Nanobody recognition of a DUF6894 family protein

The target is a DUF6894 family protein from Rhizobiaceae, or possibly one domain of it.

Target sequence: MPGFAFGTKDADGPSPADRMFDFSGLEAAIDEAKKVLAEMALDGIPTKQDQPIWVEIFDAEFNRVAKVALQISIEIGSGRAEHS

Starting nanobody, numbered sequentially along the chain: QVQLQESGGGLVQAGGSLRLSCAASGGTSSIRAMGWFRQAPGKEREFVAASFLRASLTYYADSVRGRFTISRDNAKNTVYLEMNSLKPEDTAVYYCAARTRFNLDLDDEEEYDFWGQGTQVTVSS

Here is the predicted structure of the unmutated complex.
């Protein structure tokens, strides 16, 4: 089974991709990286649009083959009272 | 507060198998990963295996990879360590540990907040 490593960036900062996990292929590694990203979001949702959190996926030769990221976009409407 | 209870240790001949269990109780909703460490007489405690409880990632020490399997039953807040092809060097007290912090450093003992009392595994030649 091919090995992949995950590098992460959460609210507390980056962590290097130094542990290999076995998956059936890249698609399976991406699916698991999404779950890792969801777990990281539980510890701190990005509160600014320029501070995303992510998981980067590296193959056995340490090439980056995918990146899964979460960013919050906020659009604030005008606050107005009803005209009644 | 989280409490961990190990079971399943004992005496087994080399080449044999054992299954350890670790049941968590108390504030278990905060647990993000559980794992196993072991300490042989006269040695420092060392990482064996760990699993996240929601993500499906598991991690093993090189010395046990291919022989030991960690699994979990989230409905029972329990993790298992199935130990096959046991060797005399696997003789140790095995400790269950749990952590509330999420990161991929599953083998870092300092990241684990809660510990069981340990269960003895003895492998005779």
């Amino acid at each position: 089974m091919p090995g992949f490593a995950f590098g992460t960036k959460d609210a507390d900062g980056p962590s290097p991709a130094d542990r290999m996990f076995d998956f059936s292929g890249l698609e399976a590694a991406i699916d698991e990286a999404k779950k890792v990203l969801a777990e990281m979001a539980l510890d701190g949702i990005p509160t600014k649009q320029d501070q995303p959190i992510w998981v980067e996926i590296f193959d056995a030769e340490f090439n980056r083959v995918a990146k899964v990221a979460l960013q919050i976009s906020i659009e604030i409407g005008s606050g107005r009272a009803e005209h009644s | 507060q989280v409490q961990l209870q190990e079971s399943g240790g004992g005496l087994v001949q080399a080449g044999g198998s054992l299954r350890l269990s670790c049941a968590a109780s108390g504030g278990t909703s905060s647990i993000r990963a559980m794992g196993w460490f072991r300490q042989a007489p006269g040695k420092e405690r060392e990482f064996v295996a760990a699993s996240f409880l929601r993500a499906s990632l598991t991690y093993y020490a090189d010395s046990v990879r291919g022989r030991f399997t960690i699994s979990r039953d989230n409905a029972k807040n329990t993790v298992y360590l199935e130990m096959n092809s046991l060797k005399p060097e696997d003789t140790a007290v095995y400790y269950c540990a749990a952590r509330t912090r999420f990161n991929l450093d599953l083998d870092d003992e300092e990241e684990y907040d809660f510990w069981g009392q340990g269960t003895q595994v003895t492998v005779s030649s």

All structures and outcomes here come from prediction, and no affinity has been measured.

The first mutant is Phe102→Ser, in the nanobody's CDR3. The phenylalanine rests on Val36, Glu39 and Met40 of a target helix. The result is a large predicted loss, with no reliable model of the complex. A small polar serine probably cannot cover the greasy surface of valine and methionine.

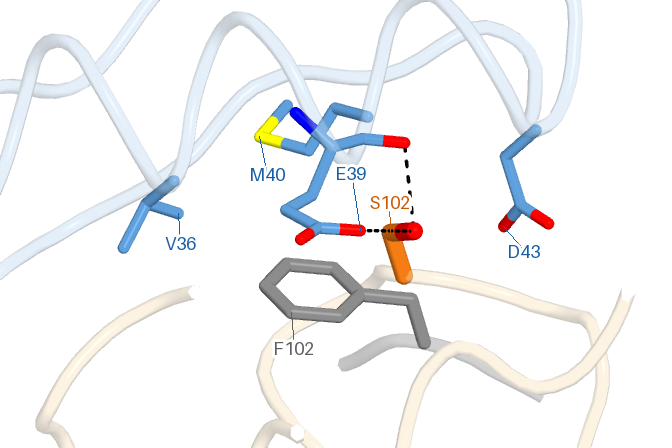
Phe102→Ser beside target Val36, Glu39, Met40 and Asp43, with the old side chain gray, the new one orange and target residues blue. The close-ups each come from a single predicted structure, whose polar contacts are dashed; the text counts only contacts that most of the models share.

Arg32→His + Leu57→Ser alters CDR1 and CDR2. The arginine forms salt bridges with target Glu39 and Asp43 and a hydrogen bond to the Glu39 backbone, while the leucine lies against Phe6, Phe21, Phe23, Glu32 and Val36. The calculation strongly disfavors the pair and cannot place the nanobody with confidence. Lost charge pairing, lost hydrophobic packing or both could be responsible.

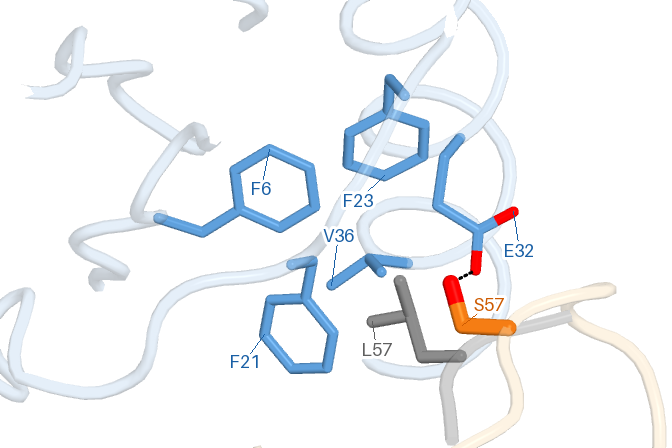
Leu57→Ser with target Phe6, Phe21, Phe23, Glu32 and Val36.

Asp107→Tyr replaces a CDR3 residue that makes a salt bridge with target Arg19. The prediction is essentially unchanged, and the starting design remains the current lead. Tyrosine lies against Arg19 and hydrogen-bonds to it, perhaps making up for the ion pair, while several contacts shift elsewhere.

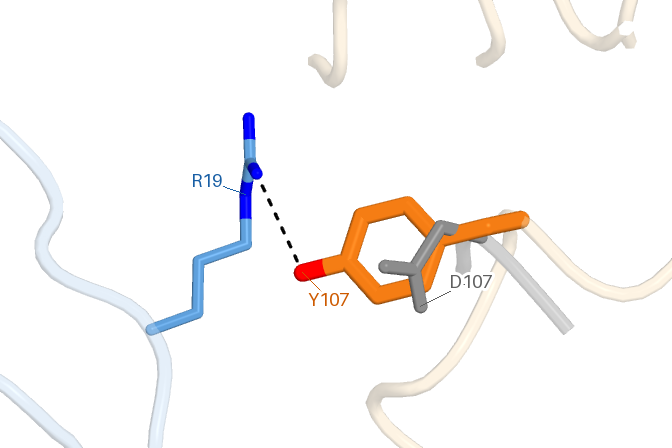
Asp107→Tyr with target Arg19.

Phe102→Trp enlarges the ring that sits on target Val36, Glu39 and Met40. This brings a predicted loss and leaves the binding mode uncertain. Aromatic character alone is evidently not enough, and the indole may be too bulky for the site.

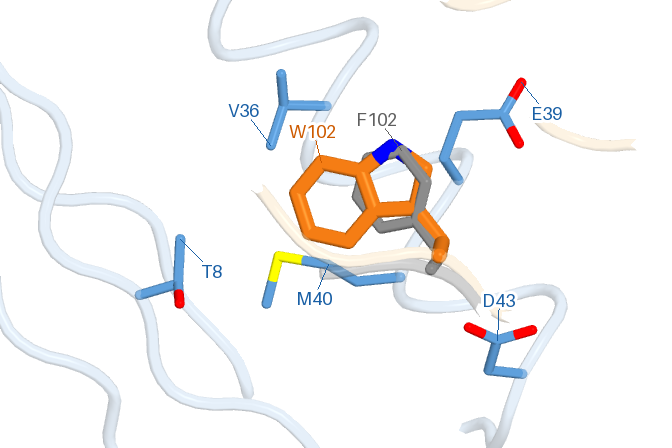
Phe102→Trp with target Thr8, Val36, Glu39, Met40 and Asp43.

Phe102→Ile + Asp107→Glu swaps that same ring for a branched chain and lengthens the acid paired with target Arg19. The predicted loss is large, and no dependable complex emerges. Although each mutation keeps the broad chemistry, either could disturb the fit.

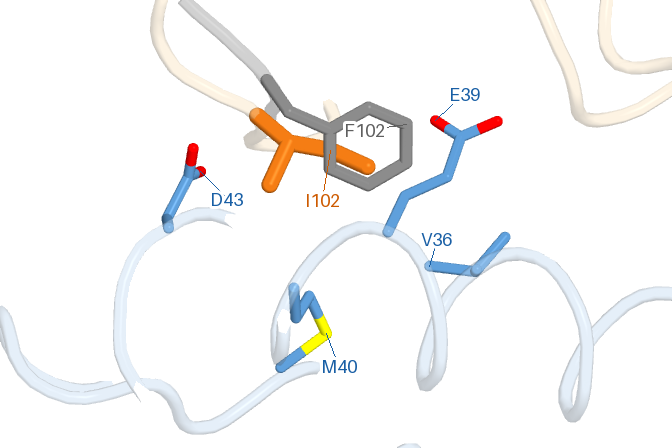
Phe102→Ile with target Val36, Glu39, Met40 and Asp43.

Leu106→Phe changes a CDR3 residue that only grazes target Arg19. The calculation is indifferent, and leucine stays. The new ring reaches target Phe21, and the nanobody's Leu57 gains a backbone hydrogen bond to target Glu32, so added contacts need not improve a design.

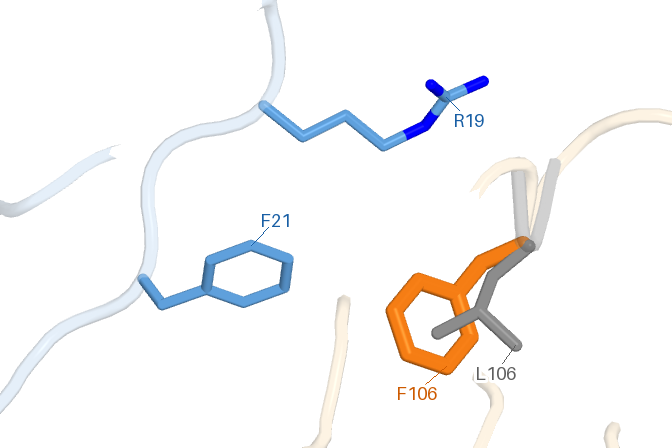
Leu106→Phe with target Arg19 and Phe21.

Next comes Tyr59→Glu + Leu104→Tyr. Tyr59, in CDR2, leans on target Arg19 and Phe21. Leu104, in CDR3, contacts Phe6, Thr8 and Val36 and hydrogen-bonds through its backbone to Arg19. The mutant is heavily disfavored, with no trustworthy placement. Tyrosine may crowd the leucine's hydrophobic site, or a charge may be unwelcome beside target Phe21, but the two effects cannot be separated.

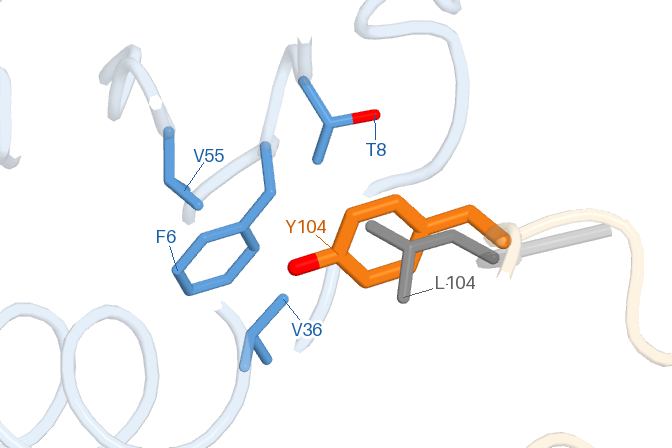
Leu104→Tyr with the target's Phe6, Thr8, Val36 and Val55.

Ala55→Val enlarges a CDR2 side chain that scarcely reaches target Glu32 and Lys35. It gives a predicted gain and becomes the current lead. Valine packs against both residues and against Val36. Its extra methyl groups probably fill a gap along the helix, where even charged residues offer nonpolar stems.

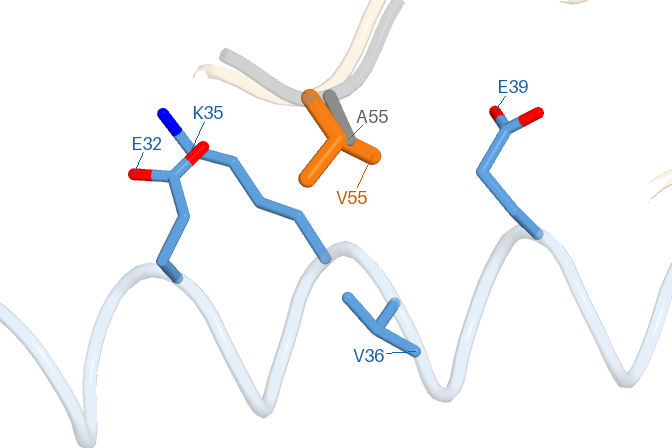
Ala55→Val with target Glu32, Lys35, Val36 and Glu39.

Ser56→Ala removes the hydroxyl from a CDR2 residue whose backbone hydrogen-bonds to target Glu32. The outcome is neutral, and serine is retained. The bond persists with alanine, as expected of a main-chain interaction.

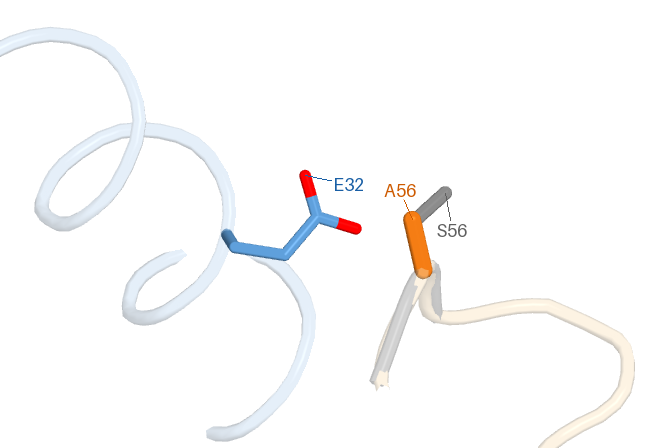
Ser56→Ala with target Glu32.

Arg54→Gln + Phe102→Asn makes two interface residues neutral amides. Arg54, in CDR2, lies along target Glu39 and pairs with its charge. Phe102 covers Val36, Glu39 and Met40, and in the current lead its backbone also hydrogen-bonds to Asp43. A large predicted loss follows, without a credible complex. Given the serine result, losing the ring could be enough, so the worth of Arg54 remains unresolved.

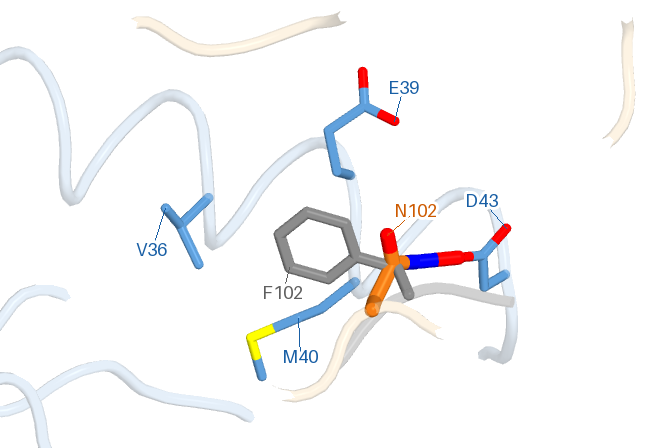
Phe102→Asn with target Val36, Glu39, Met40 and Asp43.

Arg101→Lys keeps the charge of a CDR3 residue that just brushes target Asp43. The prediction hardly moves, and the mutation is not adopted. Lysine makes an equally marginal contact with target Asp12, suggesting that neither side chain contributes much.

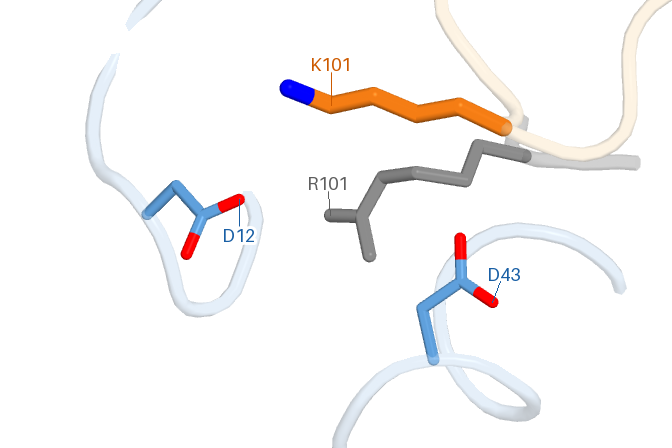
Arg101→Lys with target Asp12 and Asp43.

Arg99→Met + Asp105→Ala removes two CDR3 charges. Arg99 has no stable contact with the target. Asp105 sits near the like charge of target Asp18, and its original salt bridge to Arg19 is absent in the current lead. The calculation favors this mutant, and both mutations are carried forward. Met99 also stays clear of the target and Ala105 only skims Arg19, while the nanobody's Leu57 and Leu104 lose contact with target Glu32 and Thr8, respectively. Relief of repulsion is plausible, but so is an effect of Met99 on the loop, and neither mutation can be credited alone.

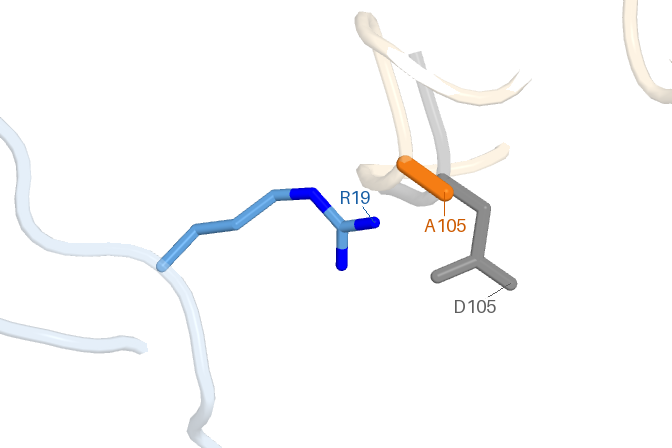
Asp105→Ala with target Arg19.

Tyr59→Gln takes away the ring lying on target Arg19 and Phe21. There is no appreciable predicted change, and tyrosine is kept. Glutamine barely reaches Arg19, so the ring's packing appears dispensable. The earlier loss with Tyr59→Glu + Leu104→Tyr therefore probably involves more than removal of this ring.

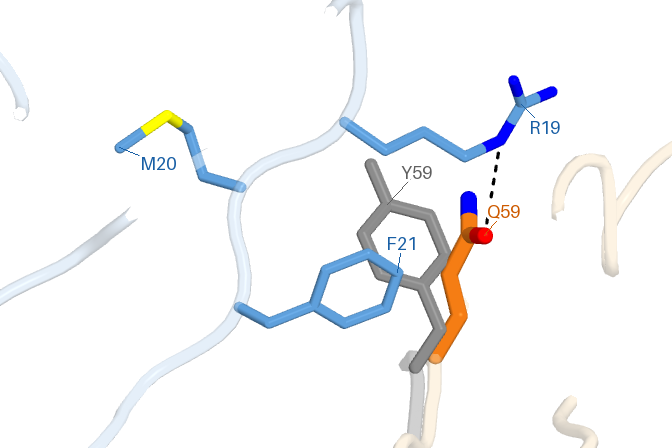
Tyr59→Gln with target Arg19, Met20 and Phe21.

Thr58→Ile alters a CDR2 residue at the fringe of target Phe21. The mutant comes out level with the current lead, which stands. Isoleucine is just as peripheral, so its greater hydrophobicity probably finds little use. The nanobody's Arg32 also loses a contact with target Leu42.

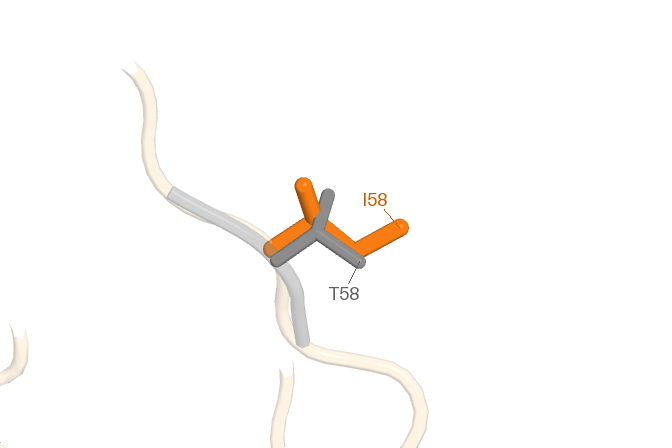
Thr58→Ile, with no target residue near enough to be drawn.

Phe102→Lys puts a flexible, charged chain in place of the ring on target Val36, Glu39 and Met40. It is strongly disfavored, and the model finds no convincing arrangement. Despite the acidic residues nearby, the position seems to need nonpolar coverage more than a complementary charge.

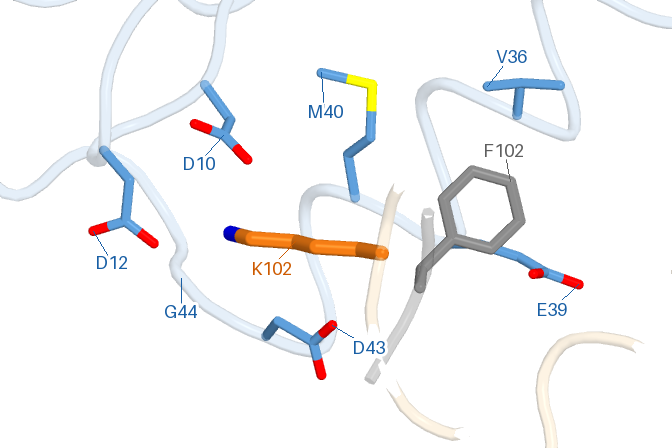
Phe102→Lys with nearby target residues including Val36, Glu39, Met40 and Asp43.

Val55→Tyr enlarges a side chain that now nestles against target Lys35, Val36 and Glu39. The calculation returns a large loss and no well-defined complex. Together with the gain from alanine to valine, this suggests a shallow space that a compact side chain fills and a tyrosine overfills.

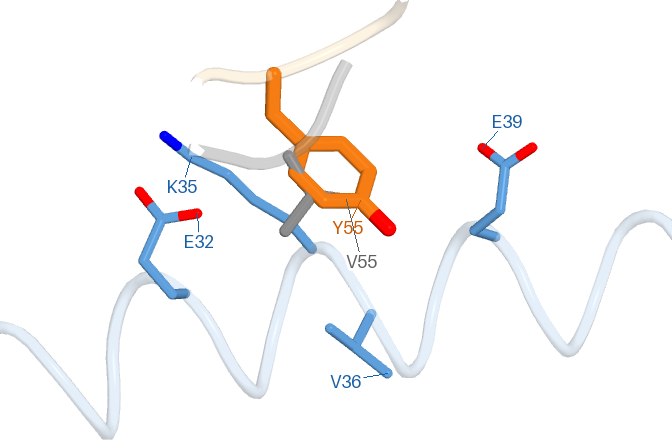
Val55→Tyr with target Glu32, Lys35, Val36 and Glu39.

Phe102→Ile is now made alone, again replacing the ring on target Val36, Glu39 and Met40. It produces a predicted loss. Isoleucine keeps the packing on Glu39 and Met40 and the backbone bond to Asp43 but misses Val36, and the nanobody's Arg32 loses touch with target Leu42. Phenylalanine's reach and flat shape probably matter as well as its hydrophobicity. Because the current lead has changed, the steeper loss of the earlier double mutant cannot simply be assigned to Asp107→Glu.

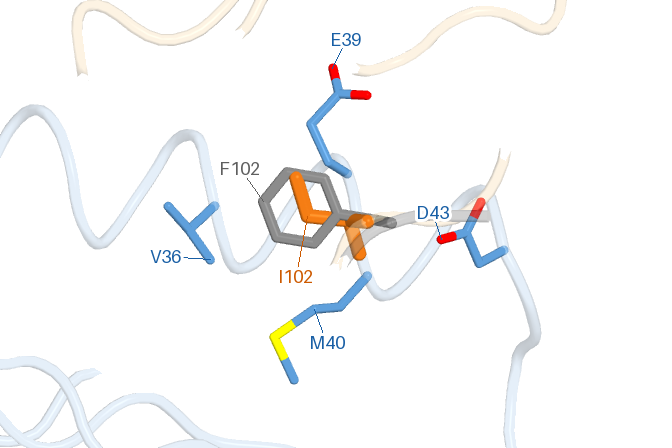
Phe102→Ile with target Val36, Glu39, Met40 and Asp43.

Leu57→Ile moves the branch point of the side chain that meets target Phe6, Phe21 and Phe23. The mutation is favored by the calculation and joins the current lead. Isoleucine touches the same rings, while the nanobody's Leu104 gains packing on target Phe21 and framework Arg65 forms a salt bridge with target Asp22. The altered shape may seat the nanobody slightly differently, though the contacts at position 57 do not themselves explain the gain.

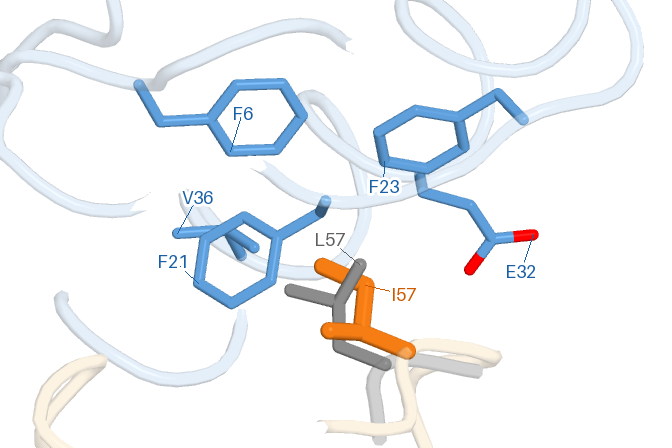
Leu57→Ile with target Phe6, Phe21, Phe23, Glu32 and Val36.

The best design overall carries Ala55→Val + Leu57→Ile + Arg99→Met + Asp105→Ala. It shows a large predicted gain over the start, and its interface is modelled with confidence.

Final sequence: QVQLQESGGGLVQAGGSLRLSCAASGGTSSIRAMGWFRQAPGKEREFVAASFLRVSITYYADSVRGRFTISRDNAKNTVYLEMNSLKPEDTAVYYCAAMTRFNLALDDEEEYDFWGQGTQVTVSS

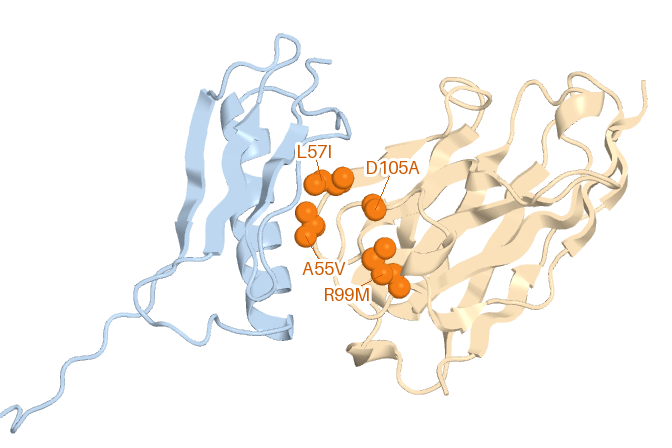
The final complex, with the target pale blue, the nanobody pale orange and side chains that differ from the start as orange spheres.

For this target, the predictions favor closely fitted hydrophobic side chains on the helix and the neighboring phenylalanines. Nanobody position 102 prefers phenylalanine, spanning target Val36, Glu39 and Met40, over every replacement tried. Position 55 suits a compact valine against the helix, and position 57 an isoleucine against target Phe6, Phe21 and Phe23. Leu104 bridges target Phe6, Phe21 and Val36, although it is never varied alone.

Charge pairs surround this modelled core. The nanobody's Arg32 meets target Glu39 and Asp43, its Arg54 meets Glu39, and its Arg65 meets Asp22, but their individual value is untested. Opposite target Arg19, position 107 accepts aspartate or tyrosine, and positions 56, 58, 59, 101 and 106 each tolerate the substitution made there alone. Uncharged residues at 99 and 105 are favored as a pair. The predictions argue against polar, charged, branched or oversized replacements at 102, a bulky ring at 55 and, more tentatively, an acid close to target Asp18.